Client: The target is a cupin domain-containing protein from Micrococcales, possibly one domain of it, and the binder is a nanobody.
Target sequence: MNIEPVLPTTKNPPERFAGDVWLDPIAMPHEEGQTMVVATVRFAPGARTAWHSHEYGQYLRVTQGIGRFGTRDGKIIEVHPGQTLYTPPGEEHWHAAAPGCFMEHIAMLQNGEDPSTLQRARHPRLRPRREGHGSP
Starting binder sequence: QVQLVESGGGLVQAGGSLRLSCAASGSIRSAVFLGWYRQAPGKQRELVAAIIVALFTDYADSVKGRFTLSRDNAKNTVYLQMNSLKPEDTAVYYCNVEYLGEYWGQGTQVTVSS

The predicted pose of the binder on its target:
């Protein structure tokens, strides 16, 4: 058994997210047959992802700040530190820091072999969380 | 230490296809970044496509729907399938991998004639 090496923080390309988002790997596959991926994801205030989905679903545990998470049916869920959100396989969603807040969550998922499920990340103009319901 | 060798570049007519390959000398399974950049003469290097922390794949707007990034962990190889090529895709394409360091290939030339 070994202490995992500290890997450098990865910043998302700015043209693919609204605002700044940083990723820190916690667990990555080492050996053939391993699929577990765990990372810390940090959102500056007002930052968000594009729409995306994961082949095997994903667990998202908010550790700091306040998160908002949306699905294509217009549902928006606010998640607080210590709460864990589950996204089913193939469910398109986005992640965001709540207005005026930063947010940090742990993402936990199985690494899929088909990268096409990850290609649904889109530019922020597809962020409808403020329509049809109360706004900040 | 990881060495990266790109292949699959060349001359192609507009509307054609090429598949770029990037063979790594070691496992890419644990890489926190796997991607392709390109640099046209007189321009800054730009990101084309990437797999980021195994969480998602990202594409430049100019290549979405035409280019597909994939990988084969058993062969330690990253691929870029380029379809519907345009003259503005002409550039040197570089493979980039980050895992316990940042590694670059030497580049492969892609030339798209009109």
């Amino acid at each position: 058994m070994n202490i995992e090496p500290v890997l450098p923080t990865t910043k998302n390309p700015p043209e693919r997210f609204a605002g700044d988002v940083w990723l820190d790997p916690i667990a990555m596959p080492h050996e053939e047959g391993q699929t577990m991926v765990v990372a810390t994801v940090r959102f500056a205030p007002g930052a968000r992802t594009a729409w995306h989905s994961h082949e095997y679903g994903q667990y998202l545990r908010v550790t700091q700040g306040i998160g908002r998470f949306g699905t294509r049916d217009g549902k928006i869920i606010e998640v607080h530190p210590g709460q864990t959100l589950y996204t089913p396989p193939g469910e398109e969603h986005w992640h965001a820091a709540a207005p005026g807040c930063f947010m940090e969550h742990i993402a936990m998922l199985q690494n899929g072999e088909d990268p096409s499920t990850l290609q649904r990340a889109r530019h922020p103009r597809l962020r409808p969380r403020r329509e049809g319901h109360g706004s900040p | 230490q990881v060495q990266l060798v790109e292949s699959g570049g060349g001359l192609v007519q507009a509307g054609g296809s090429l598949r770029l390959s990037c063979a790594a000398s070691g496992s890419i399974r644990s890489a926190v970044f796997l991607g392709w950049y390109r640099q046209a003469p007189g321009k800054q290097r730009e990101l084309v496509a990437a797999i980021i922390v195994a969480l998602f794949t990202d594409y430049a707007d100019s290549v979405k729907g035409r280019f597909t990034l994939s990988r084969d962990n058993a062969k330690n190889t990253v691929y870029l399938q380029m379809n519907s090529l345009k003259p503005e895709d002409t550039a040197v394409y570089y493979c980039n991998v980050e895992y316990l360091g940042e590694y670059w290939g030497q580049g492969t030339q892609v030339t798209v004639s009109s």
Everything said here about structure or binding is a computed prediction, not a measurement.

Client: Counting residues sequentially along each chain, the first step makes two changes in the binder's CDR2: A54G and D58N. How does the pair fare?

Consultant: Predicted affinity stays about where it was, so the parent sequence is kept. Binder Ala54 rests against target Val37; Gly54 gives up that contact, but its backbone hydrogen-bonds to target Asn111. Asp58 forms a salt bridge with target Arg16, and Asn58 replaces it with a hydrogen bond to the same residue while also touching Pro13. A polar side chain may serve beside Arg16 even without a negative charge.

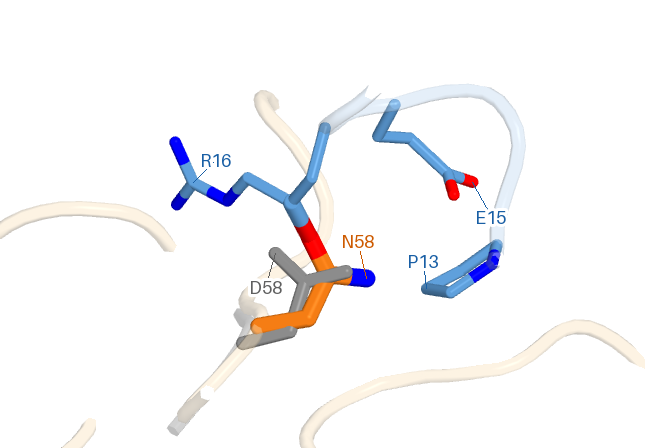
Close-up of D58N, with the old side chain in gray, the new one in orange and target residues Pro13, Glu15 and Arg16 in blue. Each close-up shows one of several predicted models, with close polar atoms joined by dashes; the text counts only contacts that most of the models share.

Client: The next step takes R29K in CDR1 together with V53P in CDR2. What happens?

Consultant: The double change is predicted to bind worse, and the parent sequence stays. Arg29 lies along the target loop at Pro29, Glu31 and Glu32, where its positive charge suits the two acids. Val53 sits in a greasy patch made by target Thr10, Leu23 and Pro25. The model can't place the variant reliably, so its new contacts are unknown. Lysine keeps the charge, so charge alone doesn't account for the result, and the two changes can't be separated.

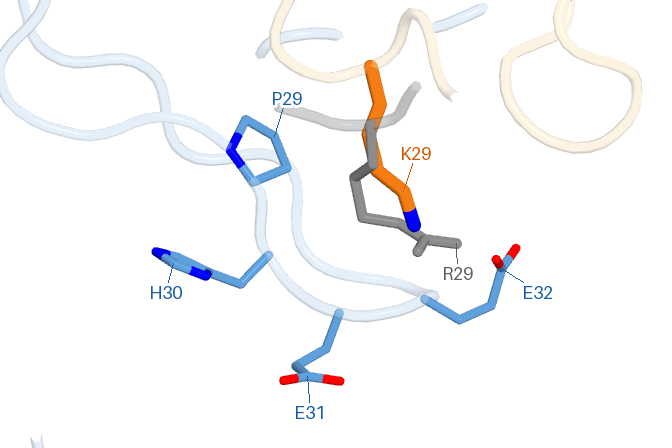
Close-up of R29K, with target residues Pro29, His30, Glu31 and Glu32.

Client: Now three changes at once: A54K and Y59L in CDR2, and Y99S in CDR3. Does the interface accept them?

Consultant: This triple change is disfavored by the calculation, so the parent sequence is unchanged. In the parent, Ala54 meets target Val37, the backbone of Tyr59 hydrogen-bonds to target Arg16, and Tyr99 covers target Leu7. No dependable placement exists for the variant. A plausible inference is that a charged lysine suits the nonpolar surface at Val37 poorly, and that the small, polar Ser99 covers less of Leu7. Which change costs most is unresolved.

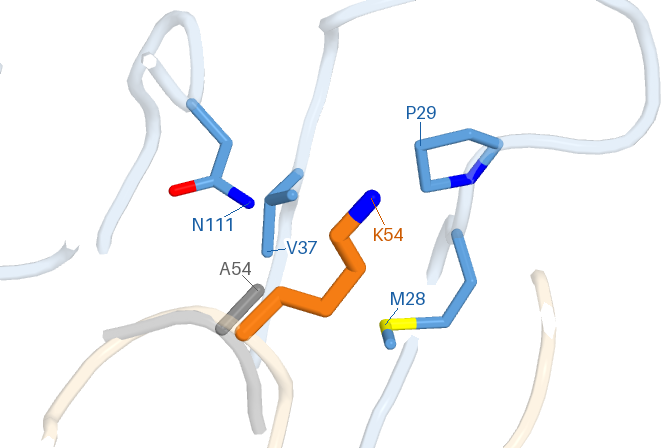
Close-up of A54K, with target residues Met28, Pro29, Val37 and Asn111.

Client: The following step stays within CDR1: R29A, S30L and A31V. How does that set do?

Consultant: It is expected to be a weaker binder, and the parent sequence carries on. Arg29 again loses its place beside Glu31 and Glu32, this time to a small, uncharged residue. The side chain of Ser30 hydrogen-bonds to the backbone of target Pro29, which leucine can't do. Ala31 only grazes Met28 to begin with. Losing the charge and the hydrogen bond may both matter, but the variant's pose is too uncertain to show it.

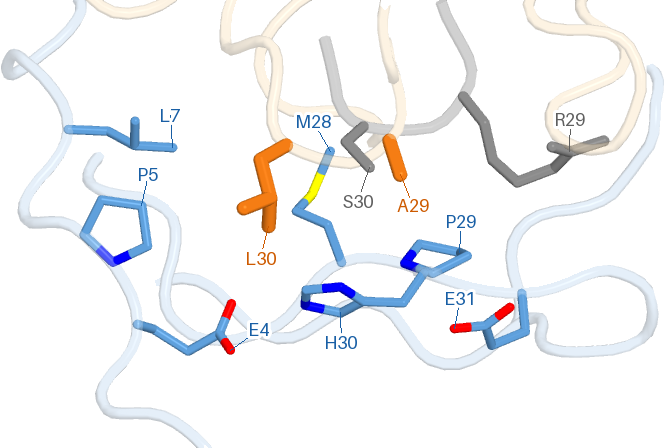
Close-up of R29A and S30L, with target residues including Leu7, Met28, Pro29 and Glu31.

Client: S30L returns in the next step, now with L55F and T57D in CDR2. What does the prediction say?

Consultant: There is no real difference in predicted affinity, so the parent sequence is retained. The binder settles in a different pose. Leu30 drops the hydrogen bond to Pro29 but gains nonpolar contacts with target Pro5, Leu7, Pro25 and Met28. Leu55 touches only Leu109, whereas Phe55 reaches Phe17, Leu23, Val41, Thr49, His52 and His95, and its backbone hydrogen-bonds to His54. Thr57 has slight contact with Pro115 and Leu118, and Asp57 has none that lasts. The new contacts may simply offset what the old pose provided.

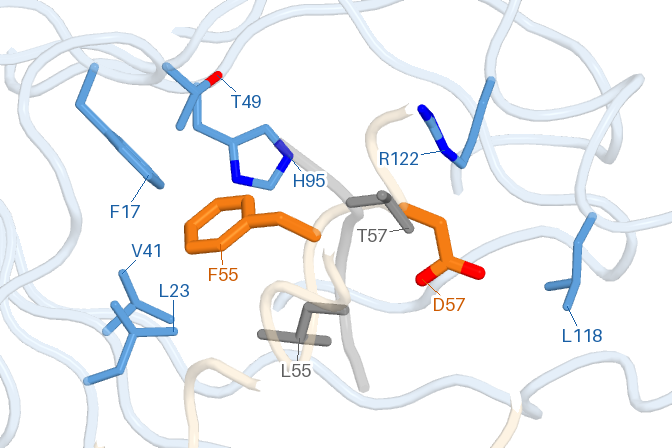
Close-up of L55F and T57D, with target residues including Phe17, Leu23, Val41 and His95.

Client: Next, two CDR2 changes: A54N and Y59F. Is this pair any different from the parent?

Consultant: Hardly: the two are predicted to bind about equally well, and the parent sequence stays in place. Asn54 keeps the contact with target Val37, adds Met28, and hydrogen-bonds to Asn111 through its backbone. At position 59, the backbone hydrogen bond to Arg16 disappears and Phe59 finds no steady partner. A gain at one position may be cancelling a loss at the other, though the contacts can't prove it.

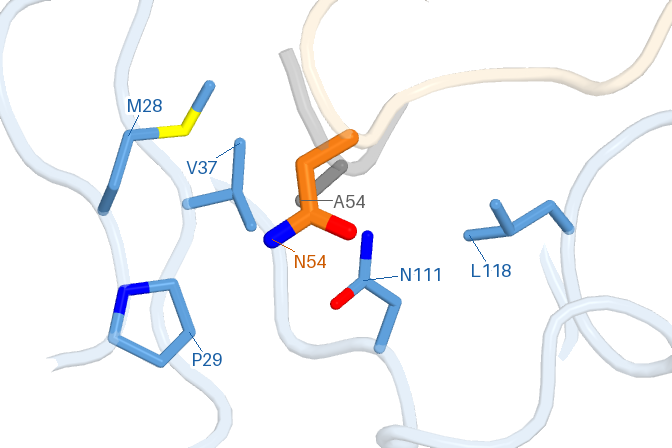
Close-up of A54N, with target residues including Met28, Pro29, Val37 and Asn111.

Client: The next step combines R29L in CDR1 with V53N and F56E in CDR2. How does it turn out?

Consultant: Predicted affinity falls sharply, and the parent sequence is kept. Phe56 lies against target Phe17 and Leu118, while Val53 covers Thr10, Leu23 and Pro25. Placing an acid and an amide on those largely nonpolar surfaces, while removing the positive charge facing Glu31 and Glu32, is a likely source of trouble. The variant has no trustworthy pose, and the three effects remain tangled together.

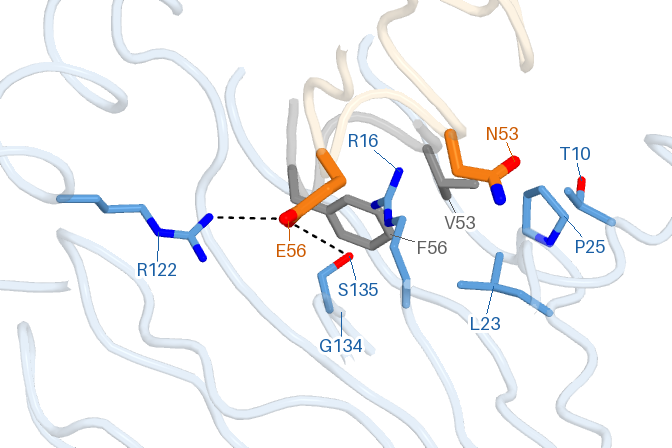
Close-up of F56E and V53N, with target residues including Thr10, Arg16, Leu23 and Pro25.

Client: What about R29N in CDR1, L55T in CDR2 and L100I in CDR3, made together?

Consultant: The calculation disfavors them, so the parent sequence is still the reference. Asn29 has no charge to offer the acidic loop, and Thr55 is smaller and more polar than the leucine that meets target Leu109. L100I is a mild swap between nonpolar residues, next to target Pro5 and Leu7. The first two look like the likelier problems, but no reliable pose is available to confirm that.

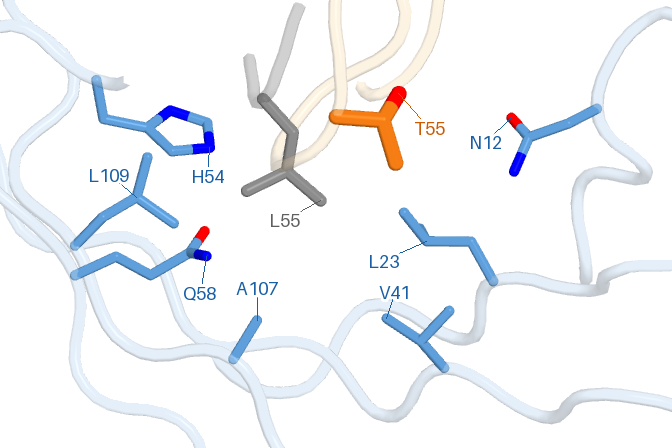
Close-up of L55T, with target residues including Leu23, Val41, His54 and Leu109.

Client: The next step is a single change in CDR2, A54Y. What does it do?

Consultant: It is expected to be a stronger binder, and the sequence with Tyr54 becomes the parent sequence. Ala54 touches only target Val37. Tyr54 keeps that contact and extends to Met28, Pro29 and Asn111, while neighboring Val53 also comes to rest on Met28. As the only change, it earns the credit: a large aromatic ring probably covers this mostly nonpolar patch better than a methyl group.

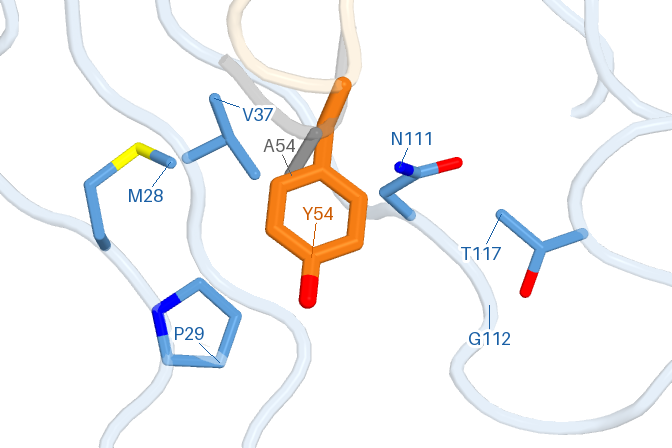
Close-up of A54Y, with target residues including Met28, Pro29, Val37 and Asn111.

Client: From this parent, the next step makes Y54G in CDR2 and L100R in CDR3. What follows?

Consultant: The variant is predicted to bind far worse, so the parent sequence keeps Tyr54 and Leu100. Gly54 has no side chain to cover Met28, Pro29 and Val37. Arg100 puts a charge where leucine meets target Pro5 and Leu7, a poor match in polarity. Both probably hurt, but the pose is unreliable and the shares can't be divided.

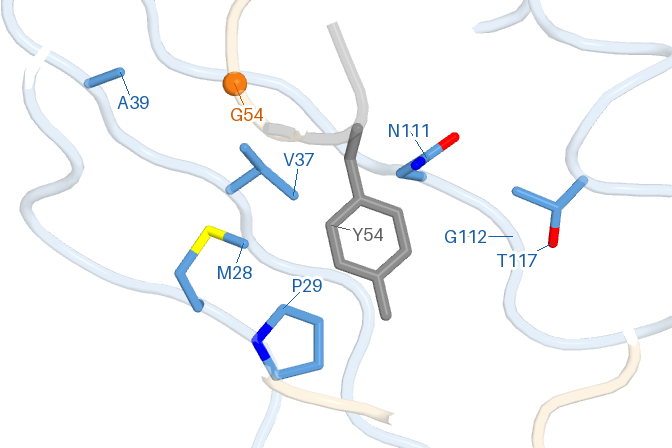
Close-up of Y54G, laid onto the earlier design's pose, with target residues including Met28, Pro29, Val37 and Asn111.

Client: Two adjacent CDR2 residues change next: L55I and F56W. Does the pair help or hurt?

Consultant: It helps: predicted affinity rises, and both changes enter the parent sequence. Leu55 touches target Leu109, and Ile55 adds Val37. Phe56 sits on Phe17, Leu23 and His52; Trp56 gives up His52 but takes in Pro13 and Leu118. Elsewhere, Val32 gains Pro8 and Ile51 gains Pro115. The larger aromatic surface of tryptophan may contribute, although neither change is tested alone.

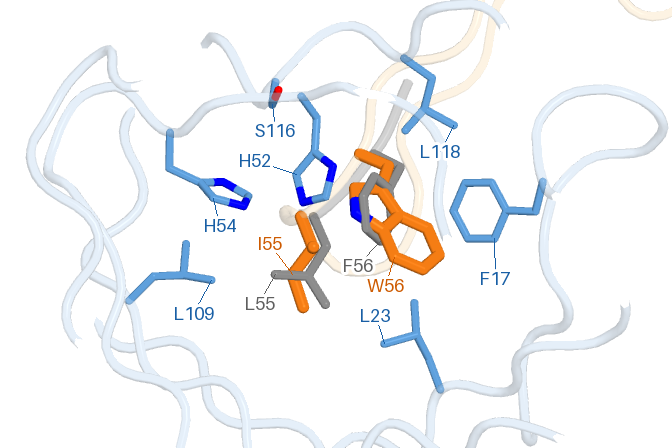
Close-up of F56W and L55I, with target residues including Phe17, Leu23, Leu109 and Leu118.

Client: The next step takes V32F and F33N in CDR1 with D58N in CDR2. How is this one judged?

Consultant: It is favored by the calculation, and all three changes join the parent sequence. Phe32 keeps Val32's contacts with target Leu7, Pro8 and Pro25 and adds Met28. Phe33 has no steady partner, whereas Asn33 hydrogen-bonds to Thr10. Asp58 gives up its salt bridge with Arg16, and Asn58 hydrogen-bonds to both Glu15 and Arg16. The pose also shifts: Ser30 gains a hydrogen bond to His30 and Trp56 reaches Arg16, while Ile51 loses Pro115 and Val53 trades Pro25 and Met28 for Thr10. New polar partners may explain part of the gain, but no single change can claim it.

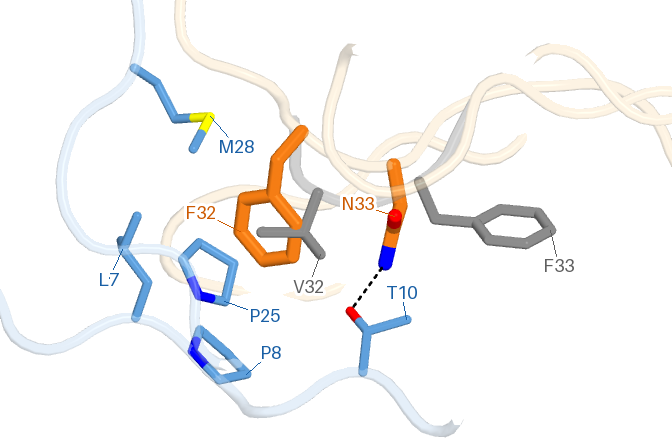
Close-up of V32F and F33N, with target residues Leu7, Pro8, Thr10, Pro25 and Met28.

Client: Next come R29M in CDR1, and Y54F and W56M in CDR2. What is the verdict?

Consultant: Much weaker binding is predicted, and the parent sequence is untouched. Met29 still lies along Pro29, His30, Glu31 and Glu32, but without a positive charge. Phe54 keeps Met28, Pro29 and Val37 and loses Asn111. Met56 holds only Phe17, where Trp56 also covers Arg16 and Leu23. The missing charge and lost aromatic surface are plausible causes, in unknown proportion.

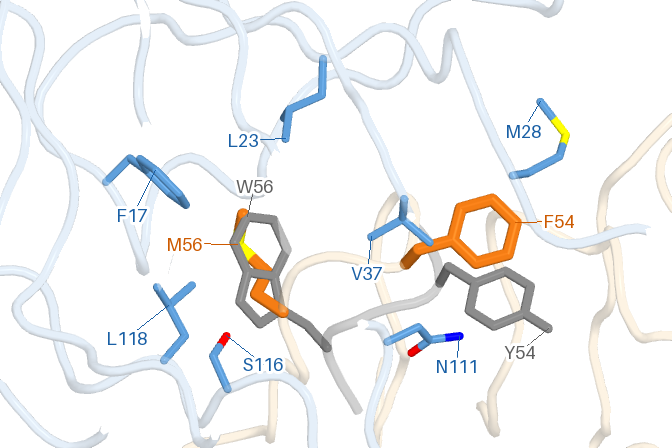
Close-up of Y54F and W56M, with target residues including Phe17, Leu23, Met28 and Asn111.

Client: The next step pairs R29G in CDR1 with L100Y in CDR3. Where does that lead?

Consultant: Predicted affinity drops by a wide margin, so the parent sequence stands. Gly29 merely grazes target Pro29, leaving His30, Glu31 and Glu32 without the arginine. Tyr100 still meets Pro5, just as Leu100 does. The visible loss is therefore at position 29, which hints at the cause, but the pairing prevents a firm assignment.

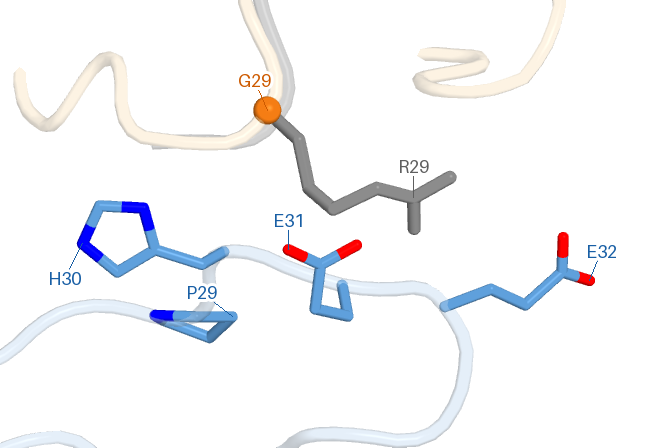
Close-up of R29G, with target residues Pro29, His30, Glu31 and Glu32.

Client: Now I55N and W56Y, side by side in CDR2. How do they do?

Consultant: They are expected to make a far weaker binder, and the parent sequence is kept. Asn55 leaves target Val37 and Leu109 for Pro115, and an amide is a poor substitute for a nonpolar side chain there. Tyr56 keeps Arg16 and Phe17 and gains Pro13, but loses Leu23. Tyr54 picks up Leu23 and a side-chain hydrogen bond to the backbone of Ala39, while the hydrogen bonds from Ser30 to His30 and from Asn33 to Thr10 vanish.

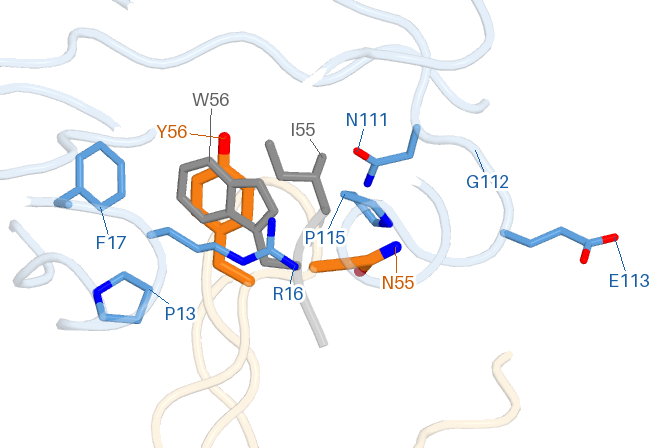
Close-up of W56Y and I55N, with target residues including Pro13, Arg16, Phe17 and Pro115.

Client: W56Y appears again in the next step, this time with N33Y in CDR1. What is predicted?

Consultant: Binding is again predicted to be far worse, and the parent sequence does not change. Tyr33 scarcely meets target Thr10, so Asn33's hydrogen bond is gone. Tyr56 keeps Phe17 and Leu23 and gains His52, but loses Arg16. The pose shifts, Ser30 loses its hydrogen bond to His30, and Phe32 loses Met28. The smaller ring at 56 may be part of the problem, yet both tests of W56Y include a second change.

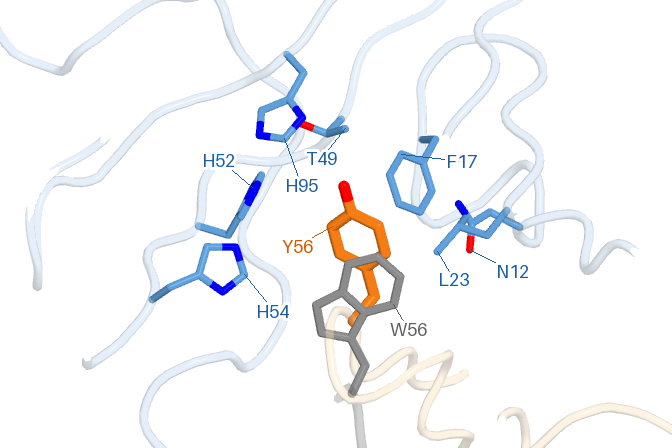
Close-up of W56Y, with target residues including Phe17, Leu23, His52 and His54.

Client: Which sequence stands as the overall best?

Consultant: The parent sequence that carries V32F, F33N, A54Y, L55I, F56W and D58N. It is predicted to bind far better than the starting binder, with a confident modelled interface.
Final binder sequence: QVQLVESGGGLVQAGGSLRLSCAASGSIRSAFNLGWYRQAPGKQRELVAAIIVYIWTNYADSVKGRFTLSRDNAKNTVYLQMNSLKPEDTAVYYCNVEYLGEYWGQGTQVTVSS

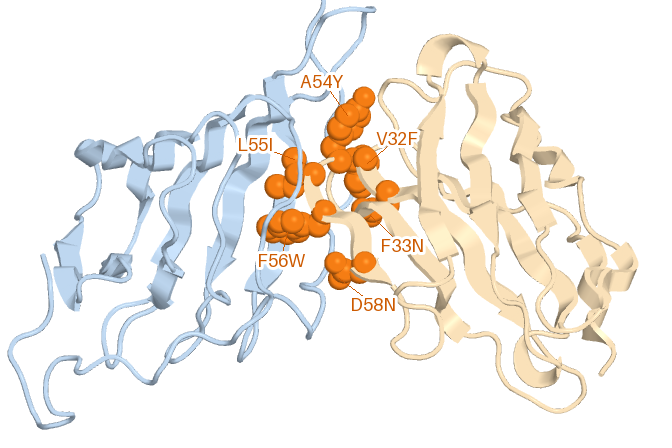
The whole final complex, with the target in pale blue, the binder in pale orange and the side chains that differ from the start as orange spheres.

Client: What, then, does this target want from a binder?

Consultant: The predictions favor a CDR2 that lays broad, mostly nonpolar surface on the target. Position 54 has the clearest evidence: tyrosine, tested alone, improves on alanine over Met28, Pro29, Val37 and Asn111. Position 56 favors tryptophan against Phe17 and Leu23; glutamate, methionine and tyrosine all appear in much weaker variants, though always with other changes. Position 55 seems to want a branched nonpolar residue near Val37 and Leu109, and polar threonine and asparagine are best avoided. Val53 is best left alone, since proline and asparagine both come with losses.

In CDR1, arginine at 29 suits Glu31 and Glu32. Every replacement tried there accompanies a weaker prediction, even lysine, but never by itself. Phe32 over Leu7, Pro8, Pro25 and Met28, and Asn33 beside Thr10, belong to a favored combination. Asparagine at 58 is well tolerated near Arg16, so a salt bridge there doesn't look essential.

In CDR3, Tyr99 and Leu100 cover Leu7 and Pro5. The predictions give no reason to replace them, and a charge at 100 looks especially risky.